The target is a plasmid pRiA4b Orf3-like domain-containing protein from Schleiferilactobacillus harbinensis: MSKEKQYLQLKIQLQHEKPAVWRRVIVPDTMHLDQLHVVIQVVFAWDNSHIDQFWNTQSRDFLYVPYIDDDLPADQALTSKTMVWSALESGNLIYDFDFESELDQRIHLEKIVNADALTGQPAPRCIAGRGTNPYGDQEFDLDQINDRLKAAFLTENTVAQDCDLTEGNGYW

The starting binder is a 116-residue nanobody: EVQLVESGGGLVQPGRSLTLSCAASGFLSSKSVMGWYRQAPGKQRELVAAIAAGRTFYADSVKGRFTISRDNAKNSIYLQMNSLRPEDTALYYCAAKEIRSSKLYWGQGTQVTVSS

The site mixes acidic loops with hydrophobic side chains. The nanobody's CDR2 lies against target residues S49 to Q53 and V65 to D69, its CDR3 reaches target W55 and L63, and framework and loop residues surround target F99. Numbering is sequential along each chain, with no antibody scheme. All structures and outcomes here are computed, and none is measured in a lab.

Relative to the starting design, our first baseline, R100F probably binds about the same. The arginine sits near the like-charged target R60, whereas phenylalanine rests against target W55 and R60. That looks more comfortable but brings no clear gain, so the baseline stays.

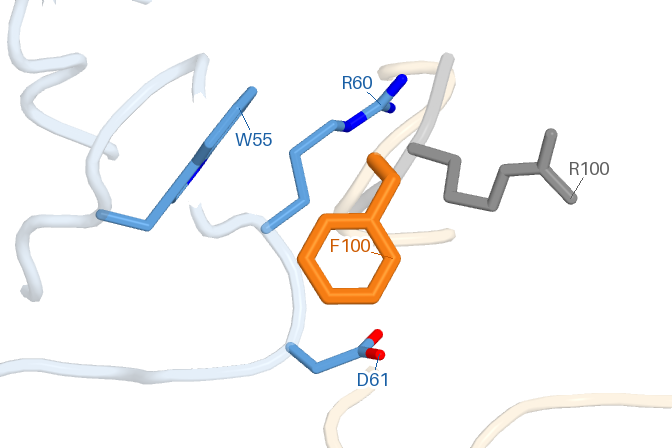
R100F beside target W55, R60 and D61, with the old side chain gray, the new one orange and target residues blue. Only one of the repeated predictions is pictured each time, with dashes for its possible hydrogen bonds; the description keeps to bonds found in a majority of the models.

Grafting K31R onto the baseline leaves its predicted grip unchanged. Arginine keeps this CDR1 position's salt bridge to target D75 and adds contacts with D61 and L63, apparently to little effect. The lysine stays.

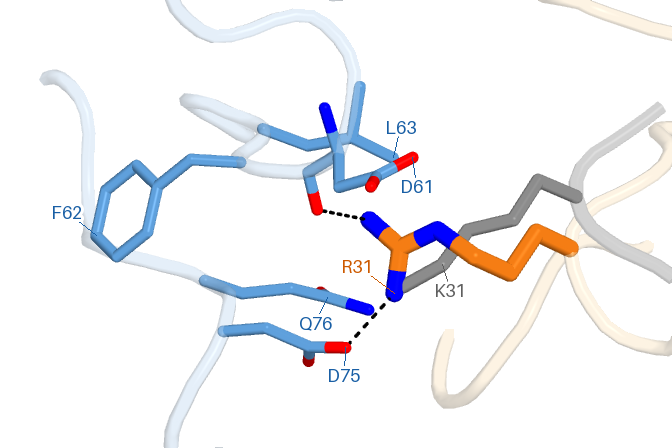
K31R near target D61, L63 and D75.

In the models, V33I with F57W appears to boost binding. In CDR1, isoleucine keeps valine's contact with target F99 and also reaches I51. In CDR2, tryptophan covers target S49, H50 and I51 as phenylalanine does, with a broader ring. Either could bury more surface, and both enter the baseline.

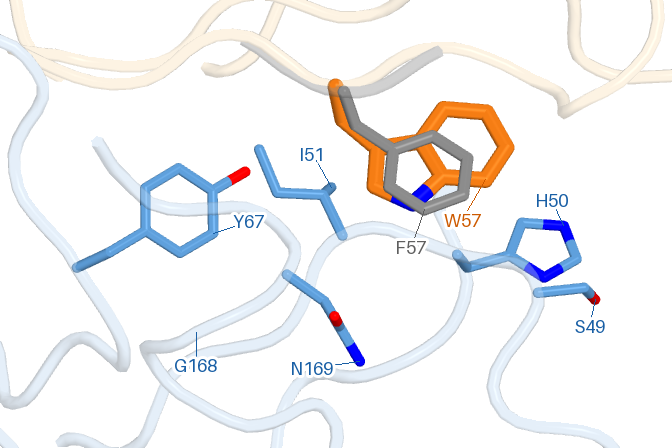
F57W beside target S49, H50 and I51.

Where M34I and A95H are made, predicted affinity is preserved. Binder position 34 only grazes target F99 either way. H95 adds a hydrogen bond to the backbone of F99, but binder W57 loses target S49 and H50, perhaps cancelling the benefit. Neither substitution is kept.

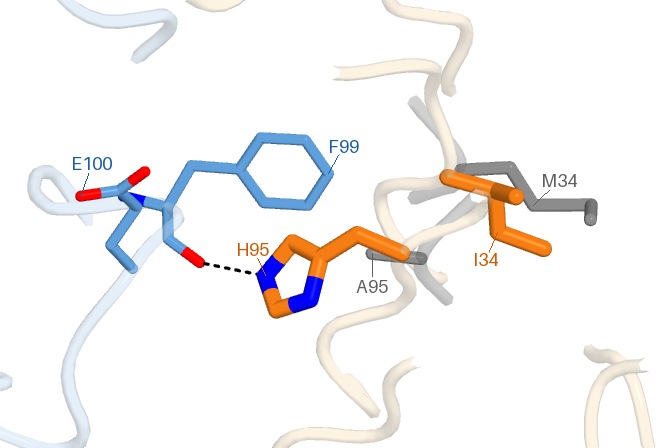
A95H and M34I near target F99 and E100.

The variant combining I33V, T56H and R100F gains predicted strength over the baseline. The restored valine gives up target I51, and histidine repeats threonine's hydrogen bonds to target Y67 and D69. F100 spreads across target W55, R60, D61 and L63, where arginine meets only R60. That wider packing may help, but R100F alone was neutral earlier, so the credit is unclear. All three carry forward.

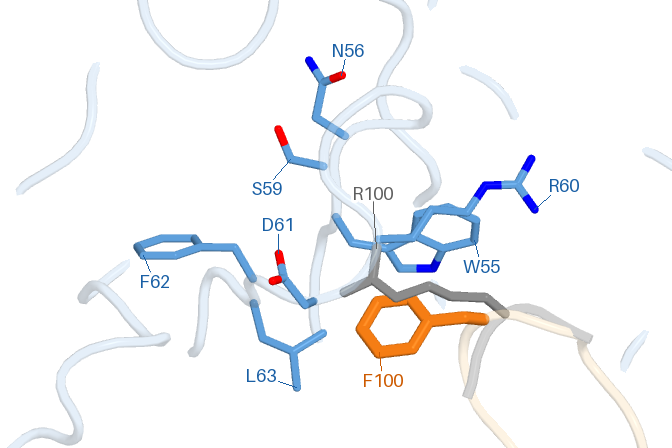
R100F among target W55, R60, D61 and L63.

Should L104A be adopted, the target is expected to be held more tightly. Leucine in this CDR3 position presses on target F99, which alanine hardly reaches. Meanwhile, binder W106 now meets F99, and the backbone of binder S102 hydrogen bonds to target S101. The smaller side chain may let its neighbors settle closer, and it joins the baseline.

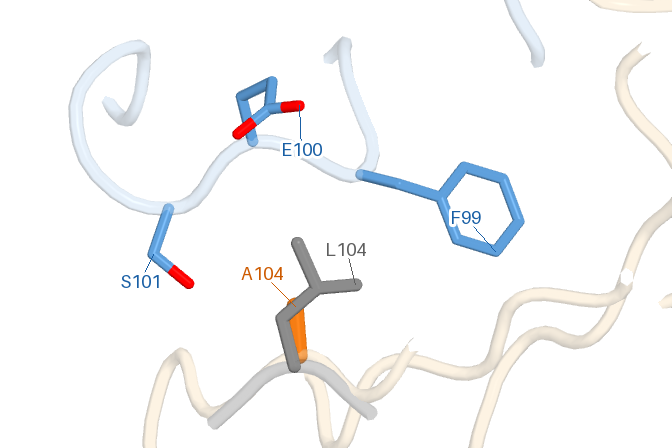
L104A beside target F99, E100 and S101.

Relative to this new baseline, W57N with I99K probably binds far worse. Asparagine keeps target I51 but loses S49 and H50. In CDR3, lysine trades isoleucine's contacts with target Q53 and D96 for W55 and the positively charged R60. Lost ring packing and charge repulsion are both plausible causes, and the pair is dropped.

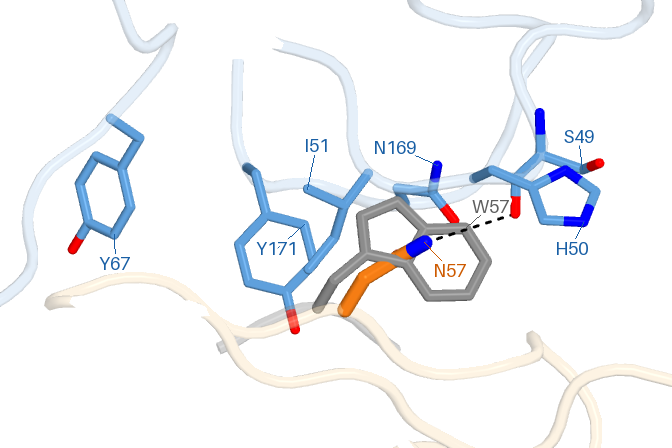
W57N near target S49, H50 and I51.

Grafting R55Y, W57Y and I99L onto the baseline greatly loosens its modelled grip. Binder Y55 still lies along target V65 to Y67 but lacks arginine's hydrogen bonds to Q53 and the D52 backbone. Y57 loses target H50, and L99 retains only target L63. The damage could come from any of them, and none is kept.

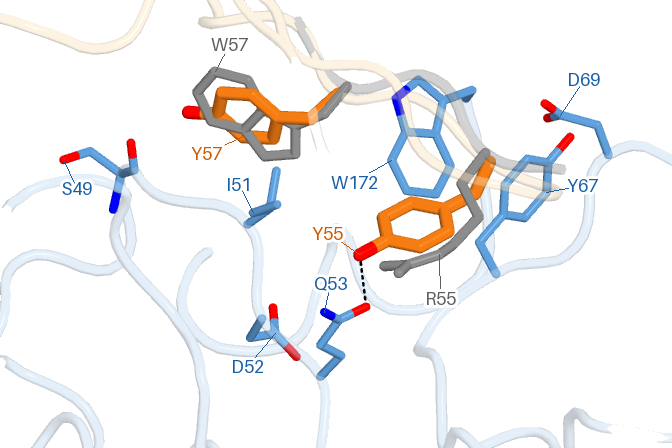
R55Y and W57Y with target S49, I51, D52, Q53 and Y67.

By the predictions, W57Y with F100W appears to compromise binding severely. Tyrosine hydrogen bonds to the backbone of target S49 but lets go of I51. W100 keeps target W55 and R60 while losing phenylalanine's contacts with D61, F62 and L63. Ring shape seems to matter even among aromatics, and the baseline stands.

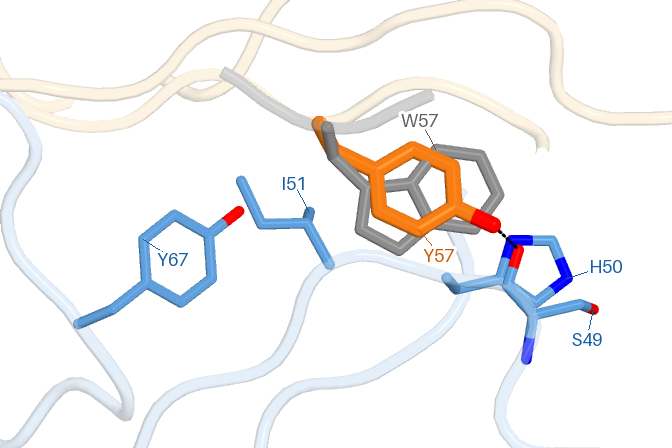
W57Y beside target S49, H50, I51 and Y67.

With V33I made alone, computed affinity holds steady. Isoleucine again reaches target I51 as well as F99, without clear benefit, so valine stays. This suggests that F57W drove the earlier paired gain, although the surrounding binder has changed since then.

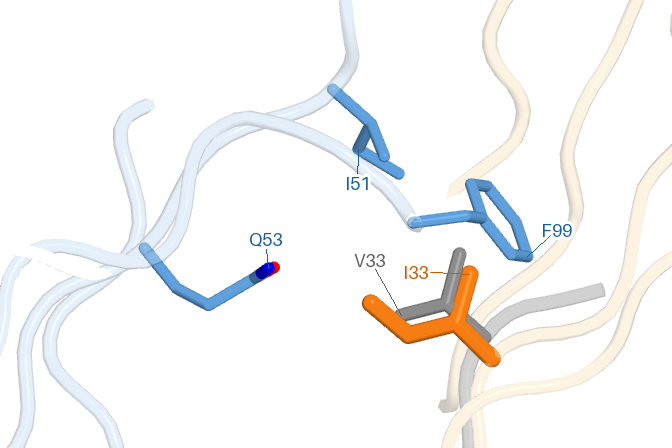
V33I near target I51, Q53 and F99.

The variant carrying G35P, R55F and S102G loses much of the baseline's predicted strength. Proline gains packing against target F99, while nearby binder Y37 loses that contact and its hydrogen bonds to target H50 and D98. F55 cannot make arginine's bonds to target D52 and Q53, and G102 loses serine's bonds to target S101 and D104. These missing polar links may explain the fall, and all three substitutions are discarded.

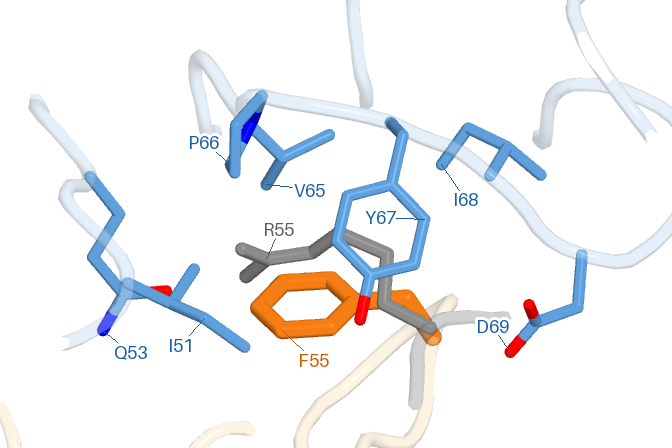
R55F among target I51, Q53, V65, P66 and Y67.

Should V33L, W57Q and K97Y be adopted, the target is expected to be held far more weakly. Leucine adds target I51, and glutamine exchanges a broad ring for hydrogen bonds to the target backbone at S49 and I51. In CDR3, tyrosine forfeits lysine's salt bridges to target D96 and D104. Removing a positive charge from this acidic patch is a likely cost, though it is not tested alone. The baseline is unchanged.

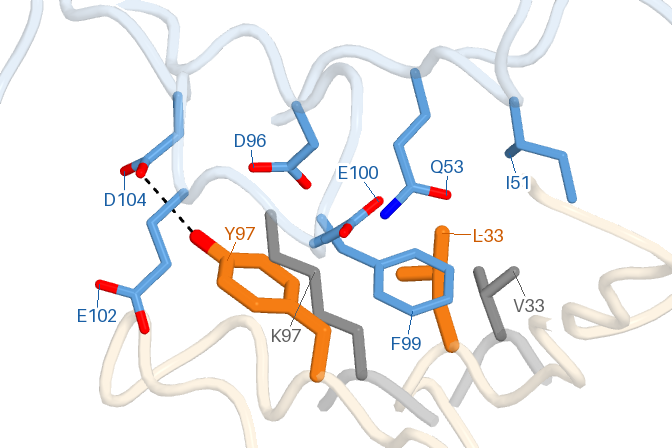
K97Y and V33L with target I51, D96, F99 and D104.

Compared with the baseline, K31Y probably binds about the same. Tyrosine keeps the hydrogen bond to the backbone of target D61, replaces the D75 salt bridge with a hydrogen bond, and leans on L63. The charge seems dispensable here, but lysine remains.

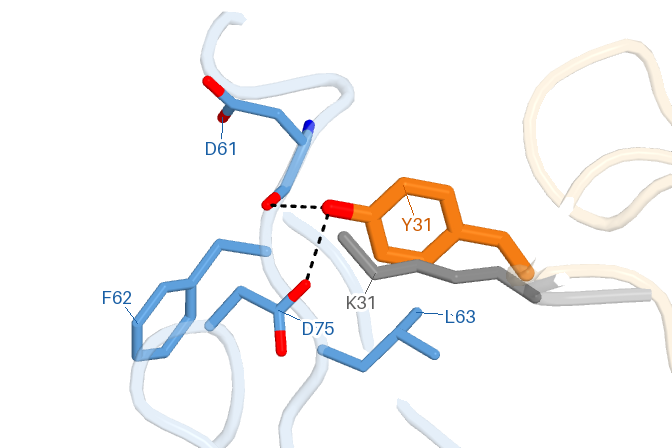
K31Y beside target D61, L63 and D75.

Grafting on V33W, W57S and K103T sharply loosens the predicted grip. W33 extends beyond target F99 to I51, D52, Q53, D96 and D98, while S57 abandons target S49 to I51 and touches W172. Binder position 103 has little contact before or after. Crowding at 33 or the missing ring at 57 may outweigh the new contacts, and the variant is set aside.

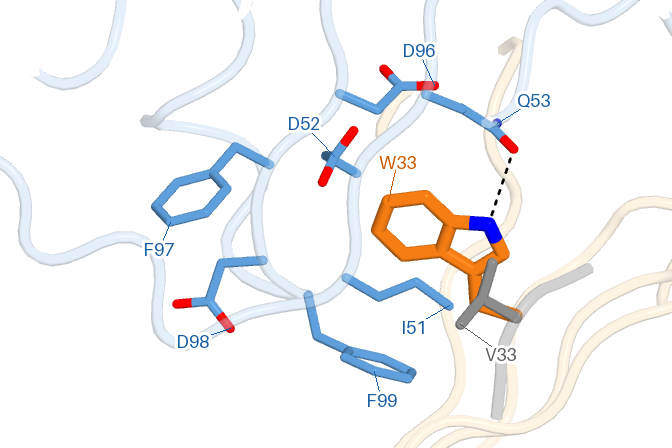
V33W among target I51, Q53, D96, D98 and F99.

In the models, G54Q with I99R appears to weaken binding greatly. Glutamine preserves glycine's backbone hydrogen bond to target D69 and adds P73. Arginine leaves target Q53 and D96 and bonds to the R60 backbone, much as lysine did. The binder may need glycine's flexibility at 54 or isoleucine's fit at 99, and it keeps both.

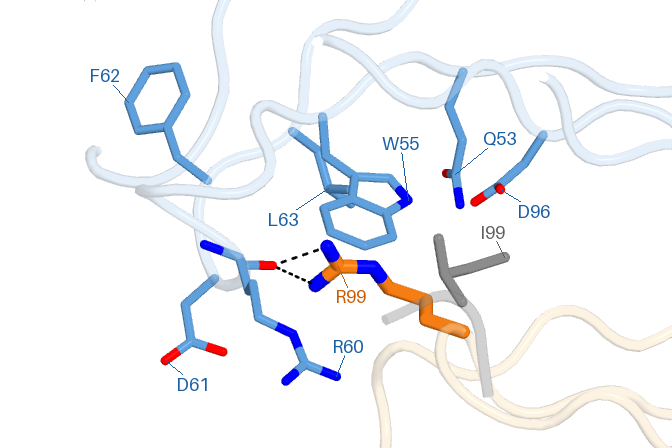
I99R near target Q53, R60, L63 and D96.

Where R55S is made, predicted affinity drops steeply. Arginine stretches along target I51 and V65 to I68 and hydrogen bonds to D52 and Q53, whereas serine reaches only Y67. Neighboring binder H56 also loses its backbone bonds to target Y67 and D69. This single substitution suggests that R55 anchors CDR2, and the arginine stays.

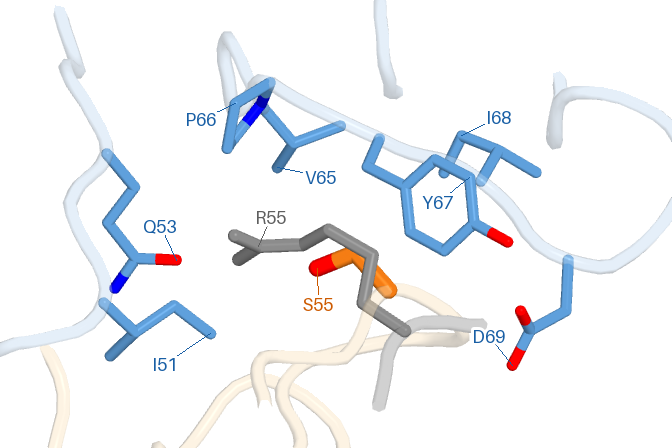
R55S with target I51, Q53 and V65 to D69.

The variant with K31R, I99P and F100W loses a great deal of predicted strength against the baseline. R31 adds a salt bridge to target D61. Proline, however, gives up target Q53 and D96, and W100 again loses target D61 to L63. Since K31R was neutral earlier, the CDR3 substitutions are the likelier cause. None is carried forward.

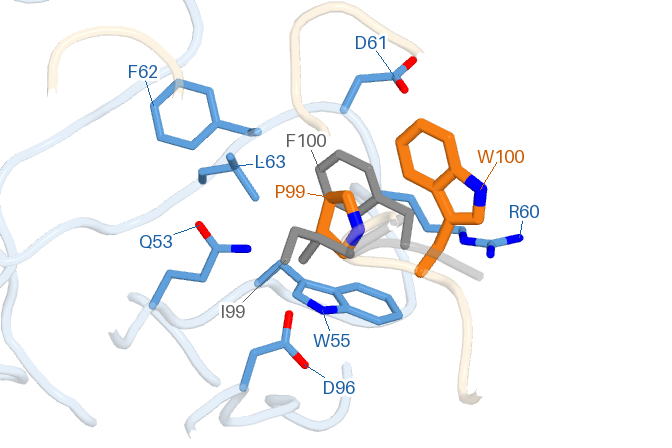
F100W and I99P among target Q53, W55, R60 and L63.

The best design overall carries T56H, F57W, R100F and L104A, and is predicted to bind far better than the start, with a confidently modelled interface: EVQLVESGGGLVQPGRSLTLSCAASGFLSSKSVMGWYRQAPGKQRELVAAIAAGRHWYADSVKGRFTISRDNAKNSIYLQMNSLRPEDTALYYCAAKEIFSSKAYWGQGTQVTVSS

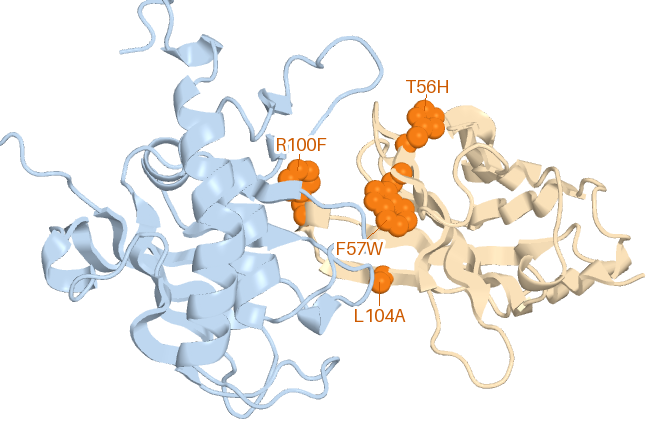
The whole final complex, with the target pale blue, the binder pale orange and side chains that differ from the start as orange spheres.

For this target, the predictions favor a CDR2 with arginine at 55, long enough to pack and hydrogen bond at once, and tryptophan at 57 over target S49 to I51. Histidine at 56 maintains the backbone bonds to target Y67 and D69, though its own benefit is unproven. In CDR3, they favor a positive K97 near target D96 and D104, a branched hydrophobic I99, phenylalanine at 100, and a small residue at 104 beside target F99.

Binder position 31 tolerates lysine, arginine or tyrosine, and 33 accepts valine or isoleucine. The clearest thing to avoid is shortening R55. Every variant that replaces binder W57, K97, I99 or F100 is also predicted to bind far worse, although those substitutions always come with others, so their individual costs remain uncertain.